The target is a lipoprotein, or possibly one domain of it.

Target sequence: MNLGHLKIAFSLFAVALLSGCVTPPTVDYSAFKESKPRSILVLPPVNESPDVKATYSTFSQVTYPLAESGYYVLPVALVDETFRNNGLTNANDIQATSPAKLREIFGADAAMYITVKQYGTSYVVISSQTVVTVTAKLVDLRTGTALWTGTASASSEEGGNNSGGGLVGMLITAAVKQIINSSTDAGHPIAGIASNRLLSAGRPAGILYGPRSPKYGTD

Starting binder sequence: DNEEESIEAVKDDLKTIKRWLAEGKKERAIEWMKDELEQFKKSGNKKLLKIFMEFAEKLIKKYLQ

Backbone model:
Amino acid sequence: MNLGHLKIAFSLFAVALLSGCVTPPTVDYSAFKESKPRSILVLPPVNESPDVKATYSTFSQVTYPLAESGYYVLPVALVDETFRNNGLTNANDIQATSPAKLREIFGADAAMYITVKQYGTSYVVISSQTVVTVTAKLVDLRTGTALWTGTASASSEEGGNNSGGGLVGMLITAAVKQIINSSTDAGHPIAGIASNRLLSAGRPAGILYGPRSPKYGTD
Amino acid sequence: DNEEESIEAVKDDLKTIKRWLAEGKKERAIEWMKDELEQFKKSGNKKLLKIFMEFAEKLIKKYLQ
């Protein structure tokens, strides 16, 4: 009998148990937690899609998920008019405005920079689907510090032809098809779903809850 | 100066308020409406303020009778 081998085996087992508690990939929220933004200025999205409607279709979808997450969001109509009155009507030029200048004009704690990467029809052999893909960056306007980044996508055909698409996929497919059938812009309802995924707090790697949320401080 | 574009943009800003009112979240909707009213007033944009007040009044009448 070899007690030395038993001790080594126990030690390796203990190390394996500790290793088995490895945390999932994490996001460094330290800047976000120090910033504690209360208000968000959402800038008109940069449109990288061929659909000219993408910017304002997406822009009109972002307030609700951010508001539900616990932030005050500056009114889109006011933001857009303010930039127009300053001679800025292009989203690329607007998003190039310095954090200090944005803070001076709007008084918001943070700004959200959104890019629409994809908005419109994606073709497969015998069918098509509407896809919206969006990215976001949140920046503290007081310091210029990046607080958070995110990416989300949504499609009209999520889980529609895939019985293994999960419960969320199956439920979304039915609701998405109903919305599309009642809309003149098939991308607009899809942009709403993508924006909810991008901007709702309480998701892995998502934006933190804001101070107006009853869940503020839990994440 | 397209008034129709301004009206649509203000309606979009009111969507969150309308949604909360329809969900019975009256206190949250009212708080947000007050915040937006203050922002429009501070901006000095009388056209947008007038549009906002007109449509906000319609929401109050419909949901807060």

All structures and binding effects here are model predictions, not experimental findings.

What do the binder replacements D12E and F40W do? Asp12, in helix 1, rests against target Ser60, and Phe40, in helix 2, against target Pro75.

Prediction: The mutant ranks far lower, and the starting design stays. No reliable binding pose emerges, so contacts cannot explain the loss, though both larger side chains could crowd the interface.

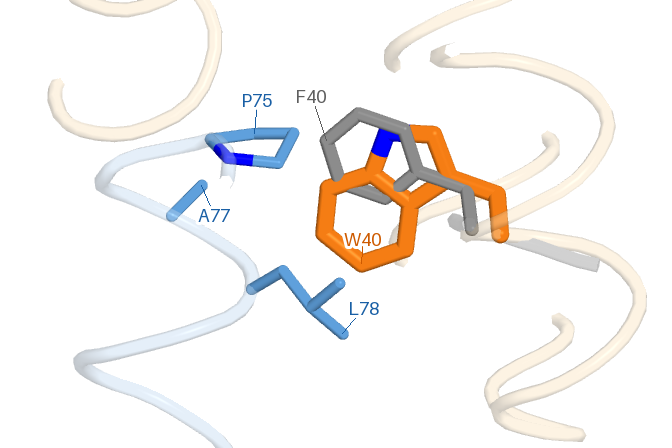
F40W near target Pro75, Ala77 and Leu78, with the old side chain gray, the new one orange and target residues blue. Throughout, dashed lines are the polar contacts of just the one model drawn; the discussion ignores those that don't recur across predictions.

How does helix 1 respond to T16I and W20Y? Thr16 touches target Tyr64, while Trp20 lies against target Tyr64 and Ala67 and hydrogen-bonds to Glu68.

Prediction: This is a poorer predicted binder and is set aside. Ile16 adds contact with target Ala67, but Tyr20 only grazes Ala67 and Glu68. The smaller ring may cover this patch less well.

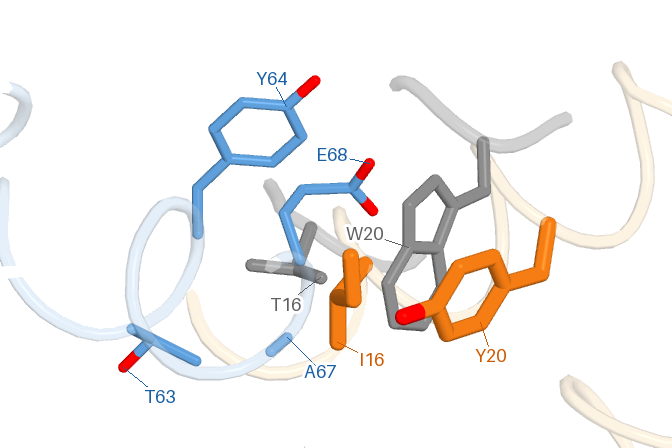
T16I and W20Y beside target Tyr64, Ala67 and Glu68.

What about S6L with E36L? Ser6, in helix 1, has no lasting target contact, and Glu36, in helix 2, sits against target Pro75.

Prediction: The mutant ranks higher and becomes the best design so far. Leu6 reaches target Glu81, and Leu36 keeps the Pro75 contact. A hydrocarbon side chain probably suits that nonpolar ring better than a charged one, though either replacement could supply the gain.

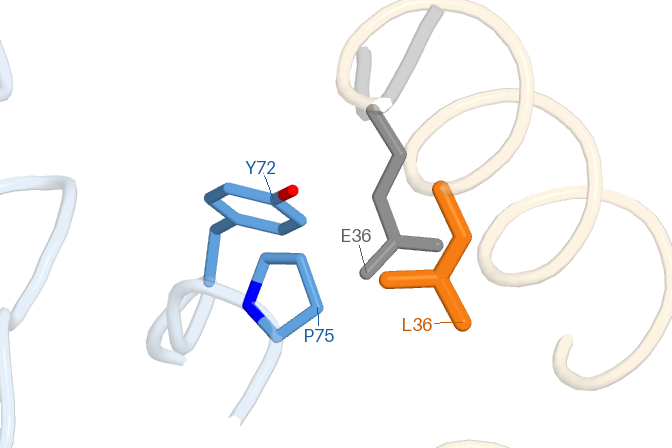
E36L beside target Tyr72 and Pro75.

What follows from K25R and Q39Y? The binder's loop residue Lys25 forms a salt bridge with target Glu68. Gln39, in helix 2, hydrogen-bonds to target Tyr72 and touches Pro75 and Leu78.

Prediction: The pair is predicted to be very damaging and is dropped. Arg25 keeps the salt bridge, while Tyr39 adds contact with target Leu74 but lacks the bond to Tyr72. That lost bond or the ring's bulk may be responsible.

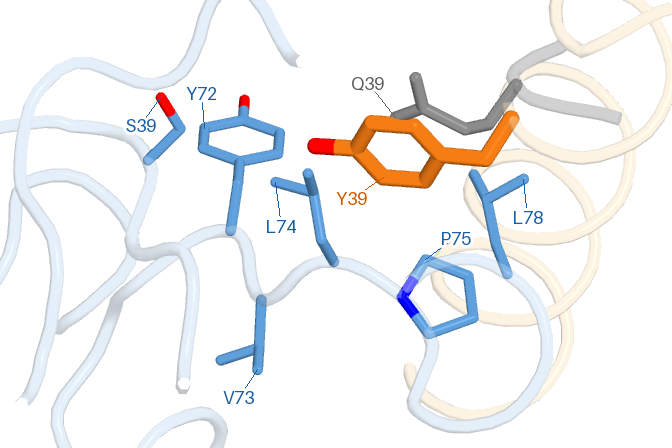
Q39Y among target Tyr72, Leu74, Pro75 and Leu78.

What happens with V10I, D12E and D13P, all in helix 1? Val10 and Asp12 brush target Ala77 and Ser60, respectively. Asp13 touches target Pro75 and Val76 and hydrogen-bonds to the backbone of Val76 and Ala77.

Prediction: The mutant ranks far lower and is discarded. Its placement on the target is uncertain. Proline in mid-helix could distort the binder, but Glu12 also appeared in the earlier mutant with no reliable pose.

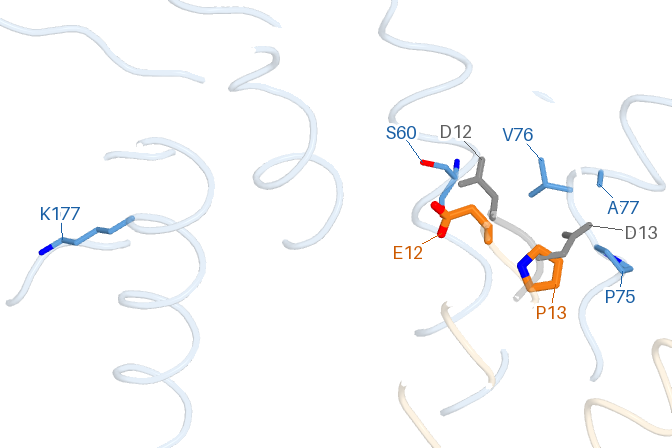
D13P and D12E near target Ser60, Pro75, Val76 and Ala77.

How does the combination D12E, D13M and R28L fare? Asp12 and Asp13 have the contacts just described. Arg28, in helix 2, forms a salt bridge with target Glu68 and hydrogen-bonds to the backbone of Ala67.

Prediction: It is a much poorer predicted binder, again without a dependable pose, and is not kept. D12E is common to all the mutants lacking a pose, which makes it suspect, although it never appears alone.

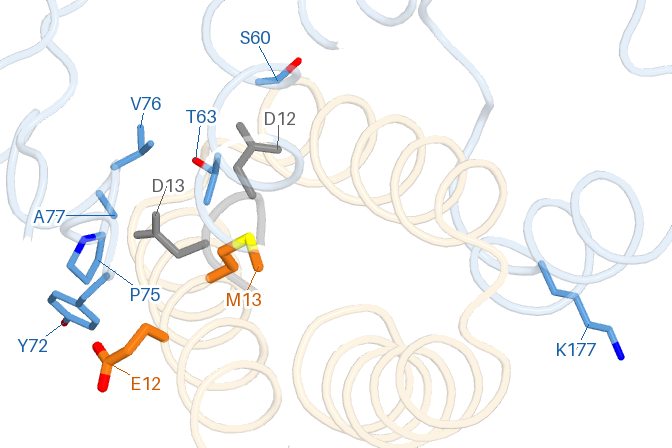
D13M and D12E near target Ser60, Thr63, Pro75 and Val76.

What is the effect of E5W, W32Y and Q39D? Glu5, in helix 1, pairs with target Arg84. In helix 2, Trp32 lies against target Ala67, Tyr71, Tyr72 and Val73, and Gln39 hydrogen-bonds to target Tyr72.

Prediction: Together they are predicted to be advantageous, giving a new best design so far. Trp5 spreads across target Tyr56, Phe59, Ser60, Val76, Ala77 and Asp80 and hydrogen-bonds to the Tyr56 backbone. Tyr32 bonds to the backbone of target Val73, and Asp39 retains the bond to Tyr72. Burying the tryptophan on a largely nonpolar patch plausibly helps, but its share is not isolated.

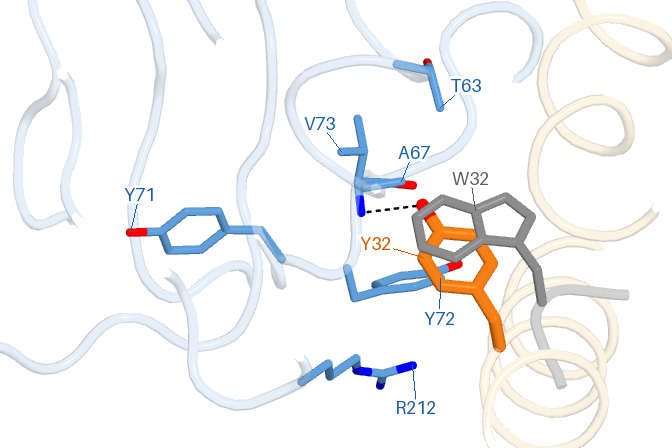
W32Y among target Ala67, Tyr71, Tyr72 and Val73.

What do N2Y and T16I bring to helix 1? Asn2 only skims target Asp80, Glu81 and Arg84, while Thr16 now touches target Tyr64 and Ala67.

Prediction: The mutant is a better predicted binder, and both replacements carry forward. Tyr2 lies against target Tyr56, Asp80 and Arg84 and hydrogen-bonds to Asp80, Glu81 and Arg84. A ring with a polar tip seems suited to this mixed surface. Ile16 adds target Thr63, but it also appeared in a lower-ranking mutant, so its own value is unclear.

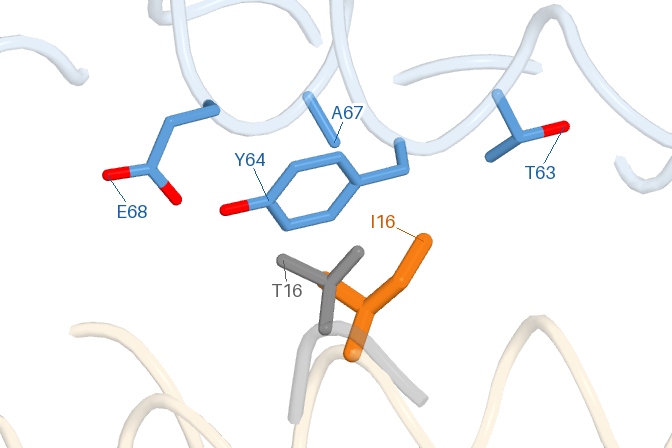
T16I beside target Thr63, Tyr64 and Ala67.

What comes of D13S with R28L? Asp13 now just grazes target Thr63 and Pro75, and Arg28 hydrogen-bonds to the backbone of target Ala67 and Glu68.

Prediction: The rank is essentially unchanged, so the best design so far stands. Ser13 stays at the fringe, and Leu28 loses the backbone bonds, only brushing target Arg212. Neither original side chain appears essential here.

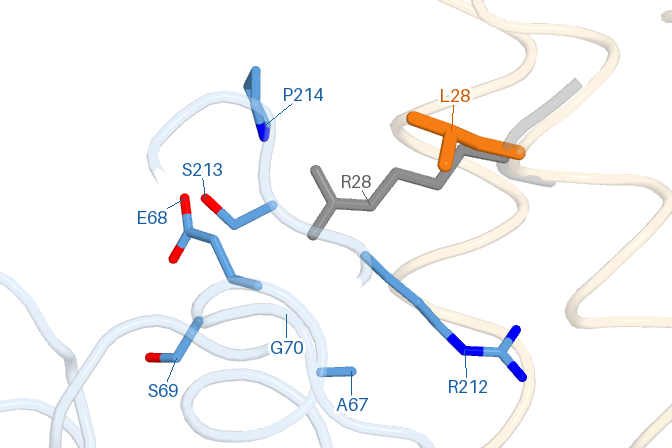
R28L near target Ala67, Glu68 and Arg212.

How does helix 2 take D35Y and L36F? Asp35 touches target Tyr72 and forms a salt bridge with Arg212. Leu36 rests on target Tyr72 and Pro75.

Prediction: The mutant ranks lower and is left behind. Tyr35 touches and hydrogen-bonds to target Arg212 but cannot pair charges with it, which may be costly. Phe36 adds bulk without finding new partners.

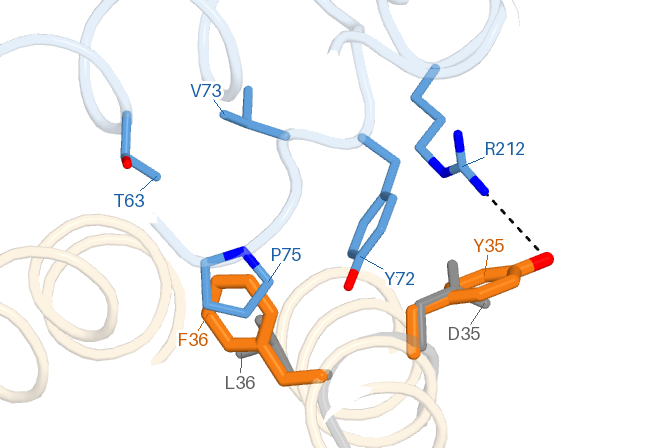
D35Y and L36F beside target Tyr72, Pro75 and Arg212.

What if leucine and isoleucine trade places, in I16L and L48I? Ile16 contacts target Thr63, Tyr64 and Ala67. Leu48, in helix 3, contacts target Ala77, Leu78 and Glu81.

Prediction: The exchange is predicted to be tolerated, with no clear gain, and is not adopted. Leu16 lets go of target Thr63, and Ile48 keeps the same neighbors. The exact branching seems to matter little.

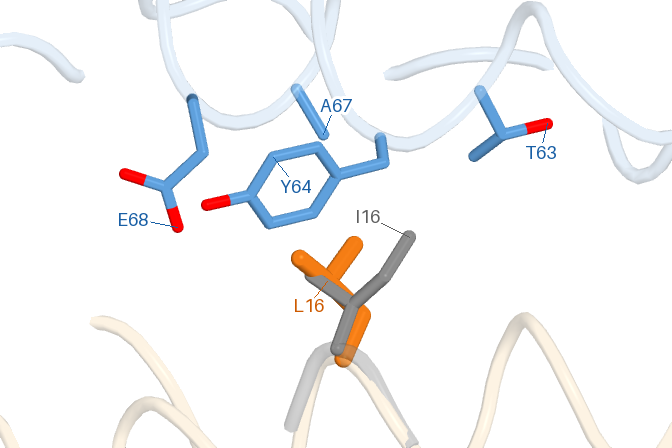
I16L beside target Thr63, Tyr64 and Ala67.

What do the positive charges of W20K and D39R do? Trp20 touches target Ala67 and hydrogen-bonds to Glu68, while Asp39 hydrogen-bonds to target Tyr72.

Prediction: They yield a poorer predicted binder and are dropped. Lys20 forms a salt bridge with target Glu68 but leaves Ala67. Arg39 abandons target Tyr72 for Leu74, Pro75, Leu78 and the Phe106 backbone. As with Tyr39, longer reach may not repay the lost bond.

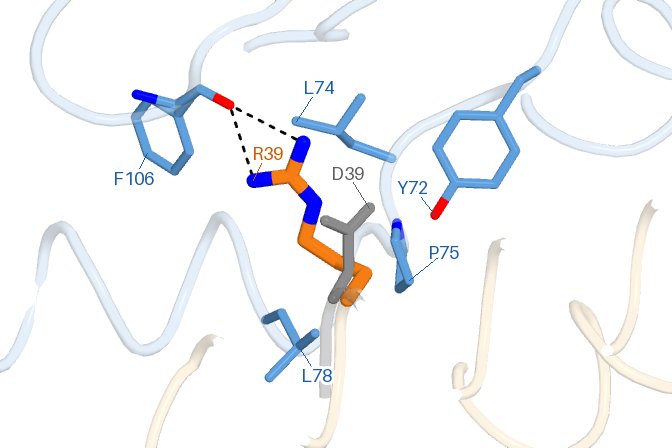
D39R among target Tyr72, Leu74, Pro75, Leu78 and Phe106.

Where do Y2D, W5M and D35L lead? The binder's Tyr2 and Trp5 cover the target surface around Tyr56 and Asp80, and Asp35 pairs with target Arg212.

Prediction: This set is predicted to be damaging and is not retained. Neither Asp2 nor Met5 holds a steady contact, and Leu35 touches target Arg212 without a salt bridge. Losing the rings, the charge pair or both could explain the drop.

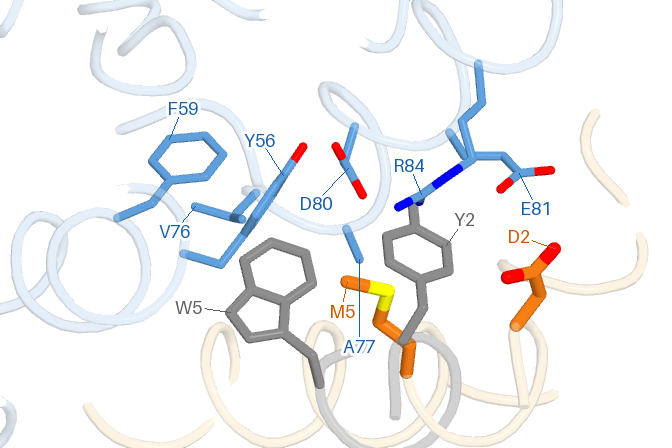
W5M and Y2D near target Tyr56, Phe59, Asp80 and Arg84.

What is the result of A9V and R28Y? Ala9, in helix 1, touches target Ala77, and Arg28 bonds to the target backbone at Ala67 and Glu68.

Prediction: The mutant ranks about level, leaving the best design so far in place. Val9 adds target Ser60 and Val76, while Tyr28 merely skims target Arg212 and Pro214. The effects may be small or may cancel.

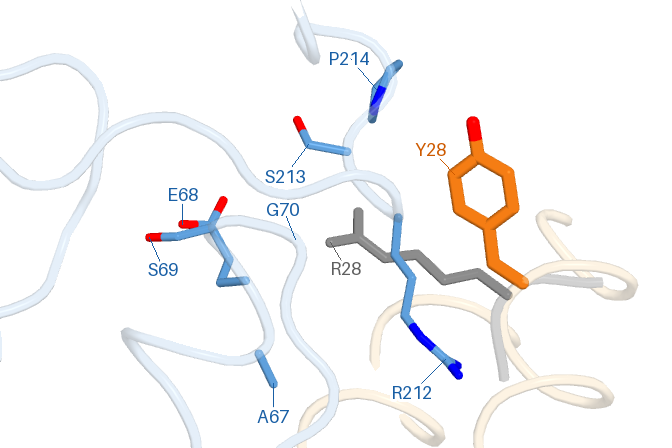
R28Y near target Ala67, Glu68, Arg212 and Pro214.

How do Y2F, I16M and L36K compare? Tyr2 hydrogen-bonds to target Asp80, Glu81 and Arg84. Ile16 lies by target Thr63, Tyr64 and Ala67, and Leu36 by Tyr72 and Pro75.

Prediction: The combination ranks lower and is set aside. Phe2 keeps the ring contacts but loses the hydrogen bonds, and Met16 trades target Thr63 for Glu68. Lys36 bonds to the backbone of target Val73 but puts a charge beside Pro75. The missing hydroxyl and that charge are both plausible costs.

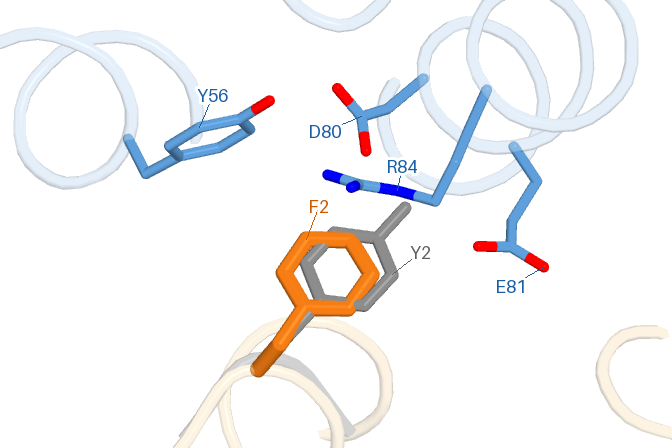
Y2F beside target Tyr56, Asp80, Glu81 and Arg84.

What happens with Y2Q and W5Y? Both original rings touch target Tyr56 and Asp80, with Trp5 extending to Phe59, Val76 and Ala77.

Prediction: A poorer predicted binder results, and it is not kept. Gln2 has no lasting contact, and Tyr5 only grazes target Tyr56 and Asp80. An aromatic residue at binder position 5 is apparently not enough by itself to hold this end down.

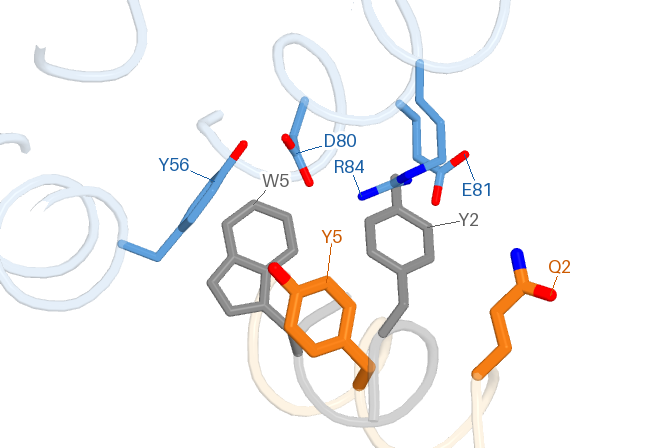
W5Y and Y2Q near target Tyr56, Asp80, Glu81 and Arg84, with the old binder laid onto the new pose.

What about A9P with F40M? Ala9 touches target Ala77, and Phe40 lies against target Pro75 and Leu78.

Prediction: The mutant ranks lower and is discarded. Both new residues keep the same partners, but Trp5 slips off target Ser60 and Val76. Proline may disturb helix 1, or flexible methionine may fit less snugly than the ring.

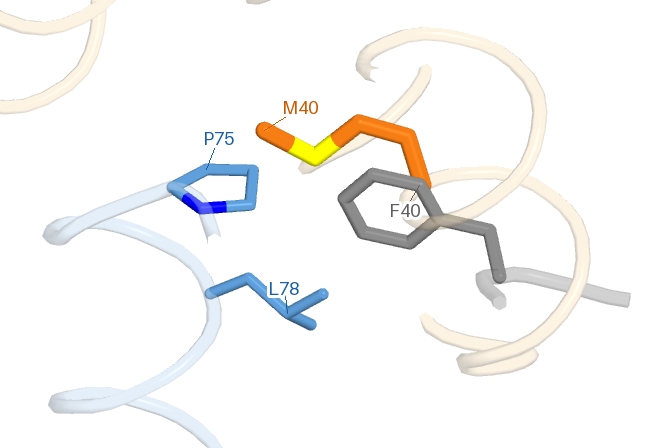
F40M beside target Pro75 and Leu78.

The overall best design carries N2Y, E5W, S6L, T16I, W32Y, E36L and Q39D. It is a far better predicted binder than the start, with a confidently modelled interface.

Final binder sequence: DYEEWLIEAVKDDLKIIKRWLAEGKKERAIEYMKDLLEDFKKSGNKKLLKIFMEFAEKLIKKYLQ

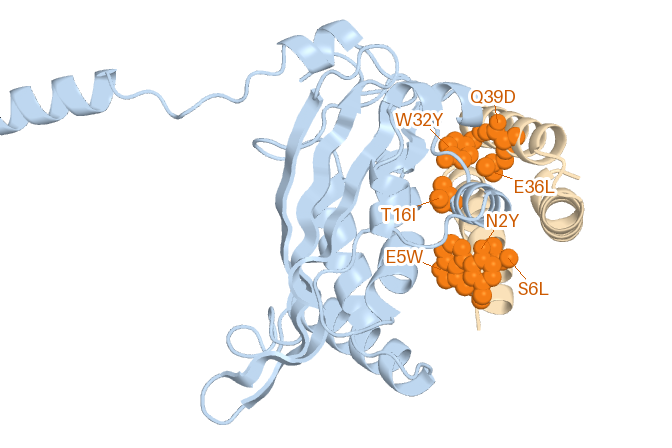
The final complex, with the target pale blue, the binder pale orange and side chains that differ from the start as orange spheres.

With the caution that every replacement was made alongside others, the predictions favor aromatic anchors early in the binder's helix 1: tryptophan at position 5 on the target's Tyr56, Phe59 and Val76 patch, and tyrosine at position 2, bonding to target Asp80, Glu81 and Arg84. They favor aliphatic residues at binder positions 6, 16 and 48, and tryptophan at 20 beside target Ala67. Along the target's Tyr72 to Leu78 stretch, the preferred binder residues are Tyr32, Leu36, Phe40 and a short hydrogen-bonding residue at 39, with Asp35 pairing with target Arg212. Binder position 28 looks permissive. The predictions argue against proline within helix 1, glutamate at 12, charge or extra bulk at 36, and large side chains at 39.